# Minibinder interface review: the Obg domain of GTPase Obg

The target is the Obg domain of the GTPase Obg from Pseudomonas aeruginosa.

Target sequence: MKFVDEVSIHVKAGDGGNGLMSFRREKFIEKGGPNGGDGGDGGSIYLEADVNLNTLVDYRYTRRFDAQRGENGGSKDCTGAKGDDLILPVPVGTTVIDANTQEIIGDLTEPGQRLMVAQGGWHGLGNTRFKSSTNRAPRQTTPGKPGEARDLKLELKVL

Starting binder sequence: MTEEEYEELIREFEGMVERARSYANSREEGYSSPHQRRTFRRLYRKYRRLLRRARRELRRARRR

Co-folded model of the target and the binder:
């Protein structure tokens, strides 16, 4: 006689940070060459099997989890910090299902096993990346890419 | 809800509070980032509020 403990959660990986448009300040020149840095990548979301958990009850009352956004690029070619990953503990024996497609994403069967469930977004490029012999003070940047957002169903058989 | 049902709910919330606190204070690699700690501190505070409410409701049920 088996009872299935199950919850639905929404996970959102962090967006990548934007590239910066910035220029060096120089005496007698309105704008010098570019010095805008790249953004950082967004953080990813993982589930991890924890032997000390026996139920999914901790997810019954909080159902939305976000990883950290990557920081935007800074001046002086300063790369924005990568967003922190988020690790969500679940019991060993948890099955992870994409709630929209009903596809099994994975099973957490081993203690300490990690499964990525949402990938962080890729960073944007600062204007320094666009400097060329014909464009010595570029006004171009790219934005960070969105992180993955997924609806997950977590299932655990309980005896 | 009966007194017994409130008592069971309180035990459930007590467990959730303790686990969230433990994860918020974890020094394990991967669990010690500032974002990770902030996430589990937020859960800890939420679950404490649920626990306090459940305890108030039990006291009310006992007076009826």
């Amino acid at each position: 006689m088996k009872f299935v403990d199950e919850v639905s959660i929404h996970v959102k990986a962090g967006d990548g940070g934007n590239g910066l448009m910035s220029f060096r300040r120089e005496k007698f020149i309105e704008k010098g060459g570019p010095n805008g840095g790249d953004g950082g990548d967004g953080g990813s979301i993982y589930l991890e099997a924890d032997v000390n958990l026996n139920t999914l009850v901790d997810y019954r009352y909080t159902r939305r989890f976000d990883a950290q956004r990557g920081e935007n690029g800074g001046s002086k070619d300063c790369t924005g910090a990568k967003g922190d990953d988020l690790i969500l503990p679940v019991p060993v024996g948890t099955t992870v299902i994409d709630a929209n497609t009903q596809e099994i994403i994975g099973d957490l069967t081993e203690p300490g096993q990690r499964l990525m469930v949402a990938q962080g977004g890729w960073h944007g490029l600062g204007n320094t990346r666009f400097k060329s012999s014909t464009n010595r003070a570029p006004r171009q940047t790219t934005p960070g890419k969105p992180g993955e957002a997924r609806d997950l169903k977590l299932e655990l058989k309980v005896l | 809800m009966t007194e017994e049902e409130y008592e069971e709910l309180i035990r459930e919330f007590e467990g959730m509070v303790e686990r969230a606190r433990s994860y918020a204070n974890s020094r394990e690699e991967g669990y010690s980032s500032p974002h990770q700690r902030r996430t589990f501190r937020r859960l800890y505070r939420k679950y404490r509020r649920l626990l306090r409410r459940a305890r108030r409701e039990l006291r009310r049920a006992r007076r009826r």

All structures and binding effects described here are computed predictions, not measurements.

## Polar contacts on the two binder helices

As a result of Glu12Met and His35Val, predicted affinity holds about level. Binder Met12 gives up a salt bridge to target Arg60 but lies against Val57 and Tyr61. Binder Val35 still touches target Gln68 and Asp84, without histidine's hydrogen bond to the Asp66 backbone. Gains and losses may cancel, and the starting sequence remains the working design.

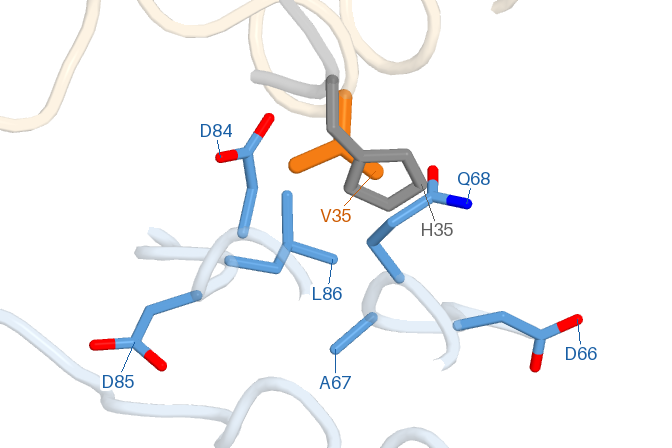
His35Val beside target Asp66, Gln68 and Asp84, with the old side chain gray, the new one orange and target residues blue. Only one of the repeated predictions is pictured each time, with dashes for its possible hydrogen bonds; the description keeps to bonds found in a majority of the models.

For Arg19Phe with Lys46Leu, the computed result is far weaker binding. In the working design, Arg19 forms a salt bridge with target Asp58, and Lys46 hydrogen-bonds to target Thr62 and the Tyr61 backbone. Hydrophobic side chains cannot make these bonds, which may explain the loss, but the variant's placement is too uncertain to interpret.

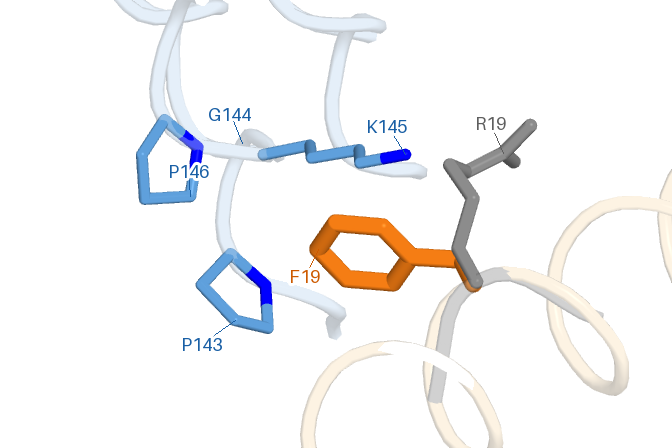
Arg19Phe, with the old binder overlaid on the new pose and target Pro143 to Pro146 drawn.

Calculations indicate that Met16Ala with Glu29Asp slightly favors complex formation. Binder Met16 rests on target Val57, Asp58 and Tyr61, whereas alanine only grazes Asp58. Binder Tyr47 gains contacts with target Val57 and Asp58, perhaps using the freed space, although it and binder Lys46 lose hydrogen bonds to target Thr62. In the binder loop, the Asp29 backbone bonds to target Arg114. Both substitutions enter the working design.

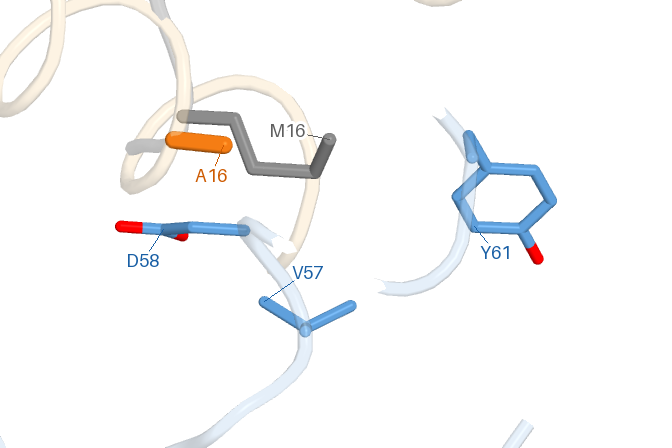
Met16Ala beside target Val57, Asp58 and Tyr61.

## The binder loop and nearby helical contacts

Applied to the working design, His35Tyr with Lys46Leu is predicted to disfavor binding. Binder Tyr35 keeps the hydrogen bond to the target Asp66 backbone, but its own backbone no longer bonds to target Asp84. Binder Leu46 trades a hydrogen bond to the target Tyr61 backbone for packing on Tyr61 and Thr62, and the loop's bond to target Arg114 disappears. The lost polar contacts may outweigh the added packing, and the pair is dropped.

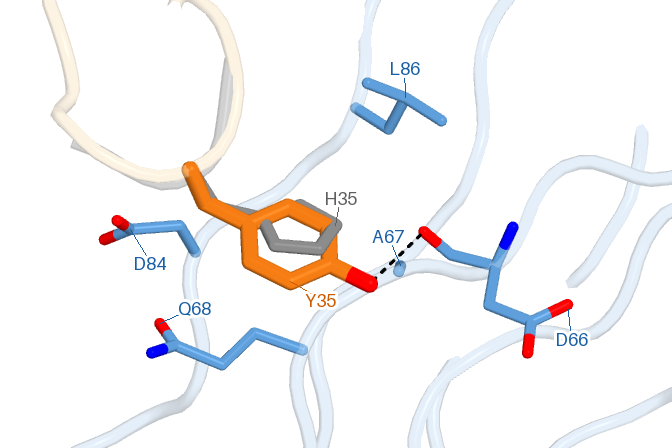
His35Tyr among target Asp66, Ala67, Gln68, Asp84 and Leu86.

Judged against the working design, His35Leu with Thr39Phe confers greatly diminished predicted binding. Binder Leu35 loses the hydrogen bond to the target Asp66 backbone. Binder Phe39 reaches target Phe65 and Leu88 as well as threonine's partner Leu86, yet the binder loop loses contacts with target Glu48, Pro89 and Arg114. The larger ring may disturb how the loop sits. Neither substitution is kept.

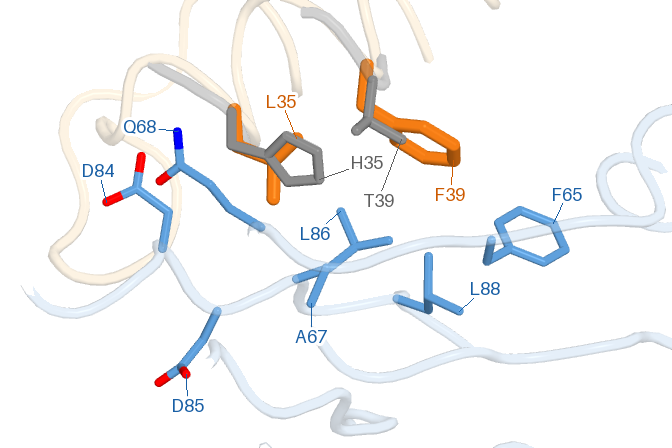
His35Leu and Thr39Phe with target Phe65, Ala67, Asp84, Leu86 and Leu88.

With Tyr31Met and Gln36Ser, modelled affinity is essentially unchanged. Binder Met31 covers target Glu48, Ile87 and Pro89 as tyrosine does, without the hydrogen bond to Glu48. Binder Ser36 packs less than glutamine but still bonds to the target Ile87 backbone. The retained contacts may suffice, or new ones from the first helix to target Lys2 and Tyr61 may compensate. The working design stands.

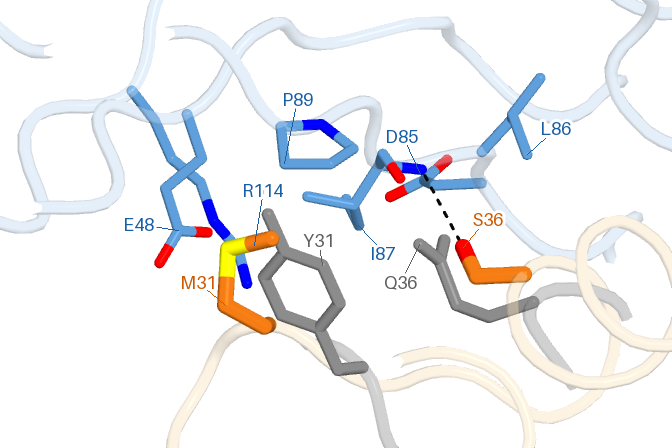
Tyr31Met and Gln36Ser near target Glu48, Ile87 and Pro89, with the old binder overlaid on the new pose.

For Glu12Arg with Ser33Arg, computed binding is weaker. Binder Arg33 adds a salt bridge to target Asp84, but binder Arg12 scarcely reaches target Val57, where glutamate packs. A positive charge may be unwelcome near target Lys2 and Arg60, although the pair does not isolate that effect. Both substitutions are set aside.

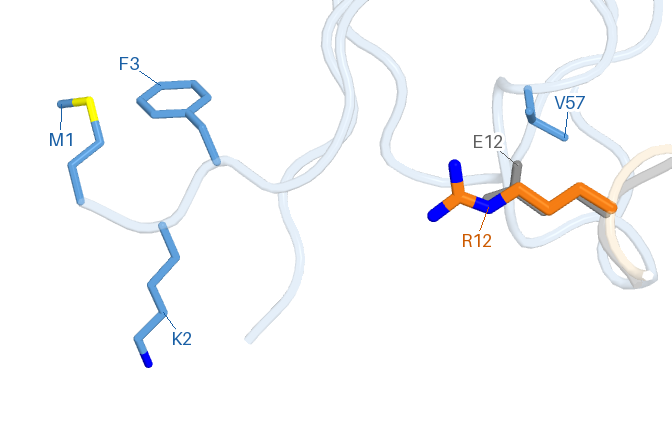
Glu12Arg with target Met1, Lys2, Phe3 and Val57.

Calculations indicate that His35Tyr with Gln36Asn favors complex formation. Binder Tyr35 keeps both of histidine's hydrogen bonds, to target Asp66 and Asp84, and extends its packing to Asp66 and Leu86. Binder Asn36 preserves the bond to the target Ile87 backbone and also touches Leu86. Because Tyr35 fares worse alongside Leu46, its partner seems to matter: Asn36 may help, Leu46 may hurt, or both. The working design takes both substitutions.

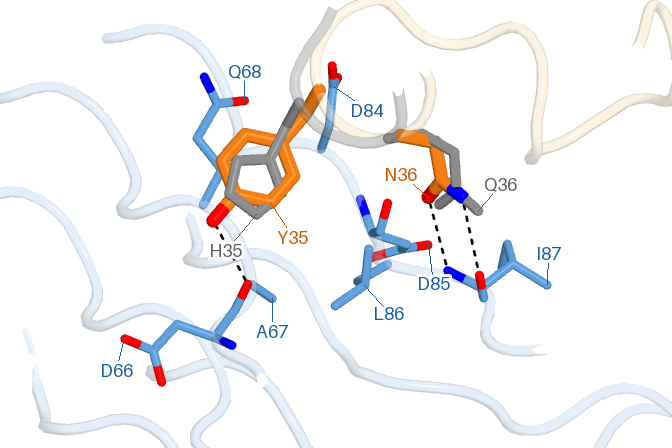
His35Tyr and Gln36Asn with target Asp66 to Gln68 and Asp84 to Ile87.

Applied to the working design, Ser33Lys with Arg41Ala is predicted to be roughly neutral. Binder Lys33 lies against target Asp84, which serine only brushes, but forms no salt bridge. Binder position 41 makes no lasting target contact as either residue. The pair is not carried forward.

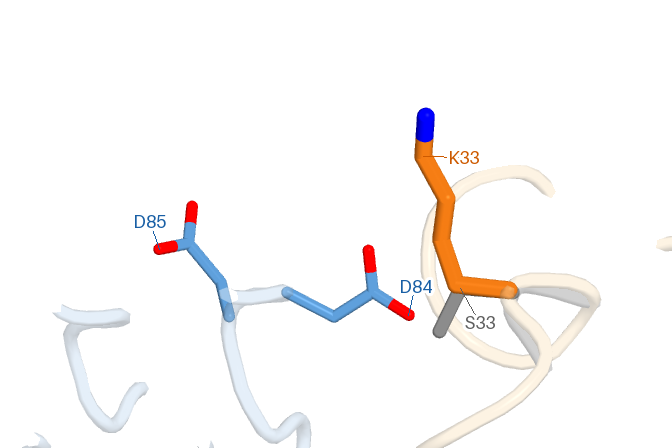
Ser33Lys beside target Asp84 and Asp85.

## The first binder helix, from target Tyr61 to Asp50

Judged against the working design, Phe13Ile with Asp29Glu confers no clear change in predicted binding. Binder Ile13 meets target Tyr61 as phenylalanine does. Binder position 29 bonds to target Arg114 through its backbone in both designs, so side-chain length may matter little there. The working design stays as it is.

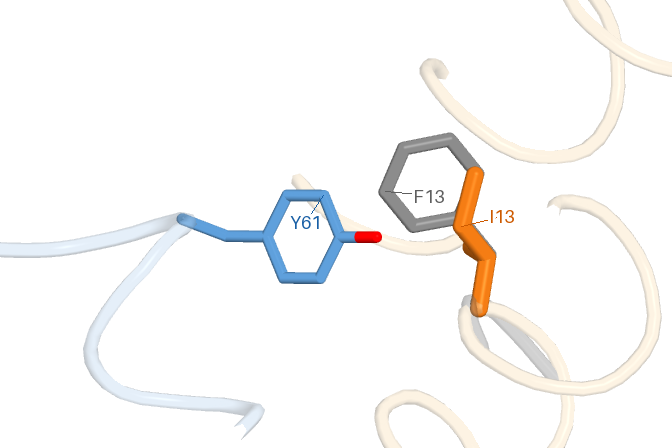
Phe13Ile beside target Tyr61.

As a result of Ala16Glu and Pro34Asn, predicted affinity falls sharply. Binder Ala16 and Pro34 only graze target Asp58 and Asp84, respectively, and the variant has no reliable pose, so contacts do not explain the loss. Glutamate might repel target Asp58, or removing proline might unsettle the start of the binder's second helix. Neither is kept.

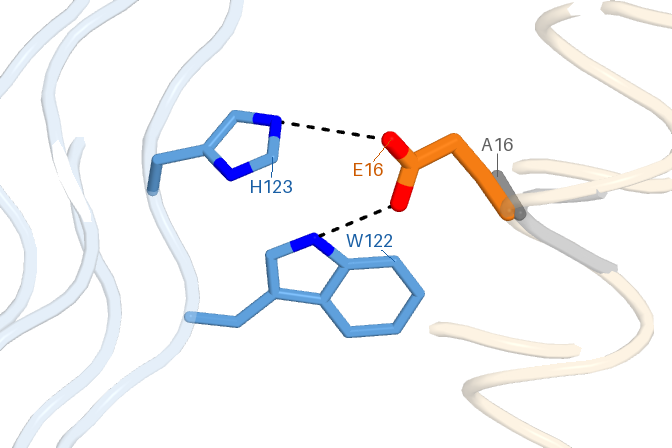
Ala16Glu, with the old binder overlaid on the new pose and target Trp122 and His123 drawn.

For Glu12Asp with Ser33Lys, computed binding is slightly tighter. The shorter binder Asp12 leaves target Val57 and Arg60, forms a salt bridge with Lys2, and packs against Tyr61 while keeping its hydrogen bond there. Binder Lys33 again rests on target Asp84. Its earlier neutral showing alongside Ala41 hints that Asp12 contributes, but neither is tested alone. Both join the working design.

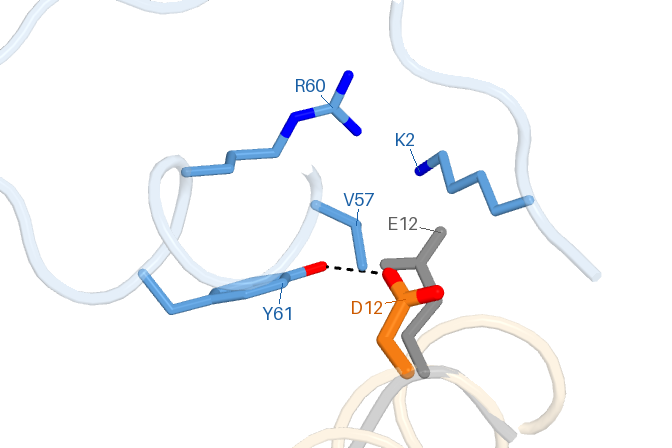
Glu12Asp among target Lys2, Val57, Arg60 and Tyr61.

Calculations indicate that Asp12Glu with Glu28Ser strongly disfavors complex formation. Binder Glu12 returns from target Lys2 to Val57 and Arg60. Binder Ser28 removes a negative charge near target Glu48, which looks helpful, yet the loop loses hydrogen bonds to target Glu48 and Arg114 and packing on Ile87. Since earlier working designs tolerate Glu12, the disturbed loop is a plausible cause. The pair is dropped.

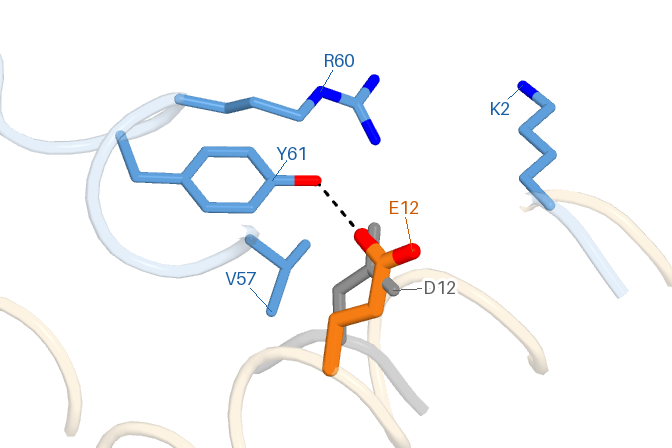
Asp12Glu among target Lys2, Val57, Arg60 and Tyr61.

Applied to the working design, Tyr23Phe with Tyr35His is expected to weaken binding. Binder Phe23 touches target Asp50, Leu53 and Pro89 but lacks the hydroxyl that bonds to Asp50. Binder His35 keeps the position's hydrogen bonds and loses packing on target Asp66. Either loss could contribute, and both tyrosines stay.

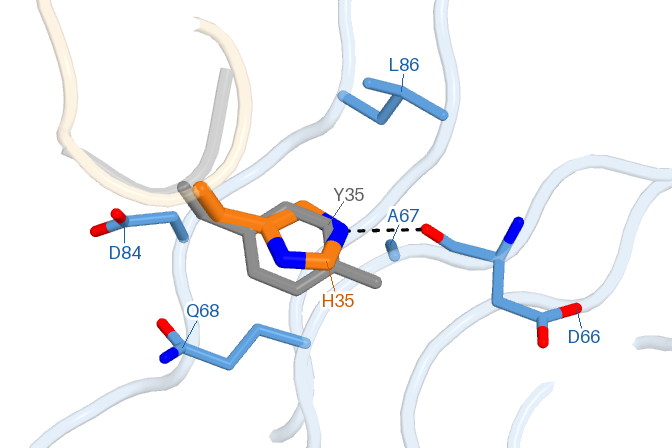
Tyr35His among target Asp66, Ala67, Gln68, Asp84 and Leu86.

Judged against the working design, Phe13Glu with Tyr23Leu confers much poorer predicted binding. The substitutions remove binder Phe13's ring from target Tyr61, and binder Tyr23's ring and hydroxyl from target Pro89 and Asp50. This may loosen the first helix at two points, though no dependable pose is available to show it. Neither is adopted.

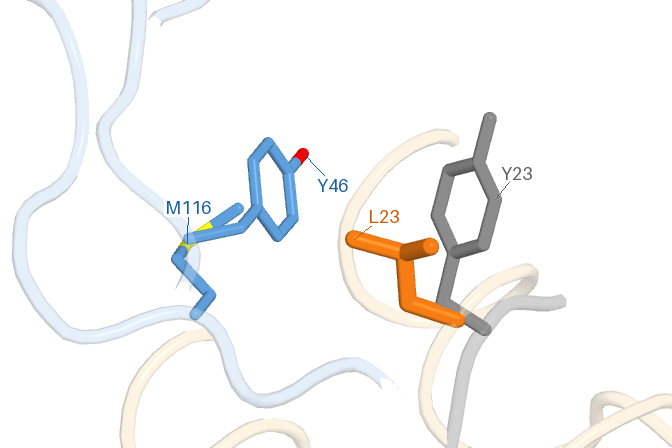
Tyr23Leu, with the old binder overlaid on the new pose and target Tyr46 and Met116 drawn.

## The whole interface

The best design carries Glu12Asp, Met16Ala, Glu29Asp, Ser33Lys, His35Tyr and Gln36Asn. It is predicted to bind far better than the starting binder, with a confidently modelled interface.

Final binder sequence: MTEEEYEELIRDFEGAVERARSYANSREDGYSKPYNRRTFRRLYRKYRRLLRRARRELRRARRR

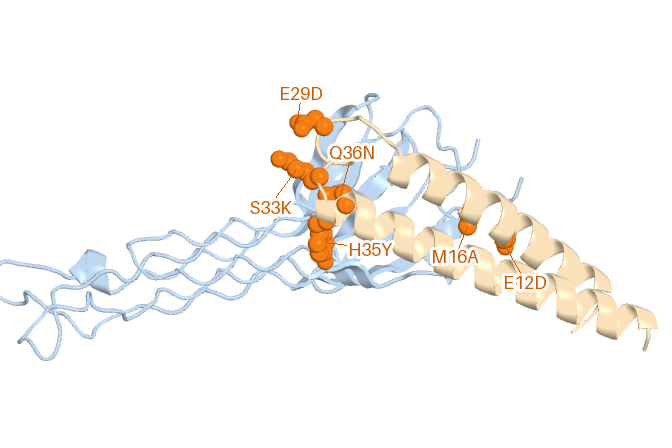
The final complex, with the target pale blue, the binder pale orange and side chains that differ from the start as orange spheres.

Every design changes two residues, so preferences at single positions are inferences. On the binder's first helix, the predictions favor a short acid at 12 for target Lys2 and Tyr61, a hydrophobic residue at 13 for target Tyr61, and a small one at 16. They also favor keeping binder Arg19 for target Asp58 and binder Tyr23 for target Asp50 and Pro89.

In the binder loop, they favor retaining Glu28, a backbone bond from position 29 to target Arg114, and tyrosine or methionine at 31 over target Ile87 and Pro89. On the second helix, they favor Tyr35 with Asn36, which bond to the target backbone at Asp66 and Ile87, a compact Thr39 on target Leu86, and Lys46 as a hydrogen-bond donor to target Tyr61 and Thr62.

The predictions argue against designs with hydrophobic replacements at binder positions 19 and 46, acids at 13 and 16, arginine at 12, a bulky ring at 39, or no hydroxyl at 23. Overall, they favor added packing that leaves the existing hydrogen bonds to the target backbone and the seating of the loop intact.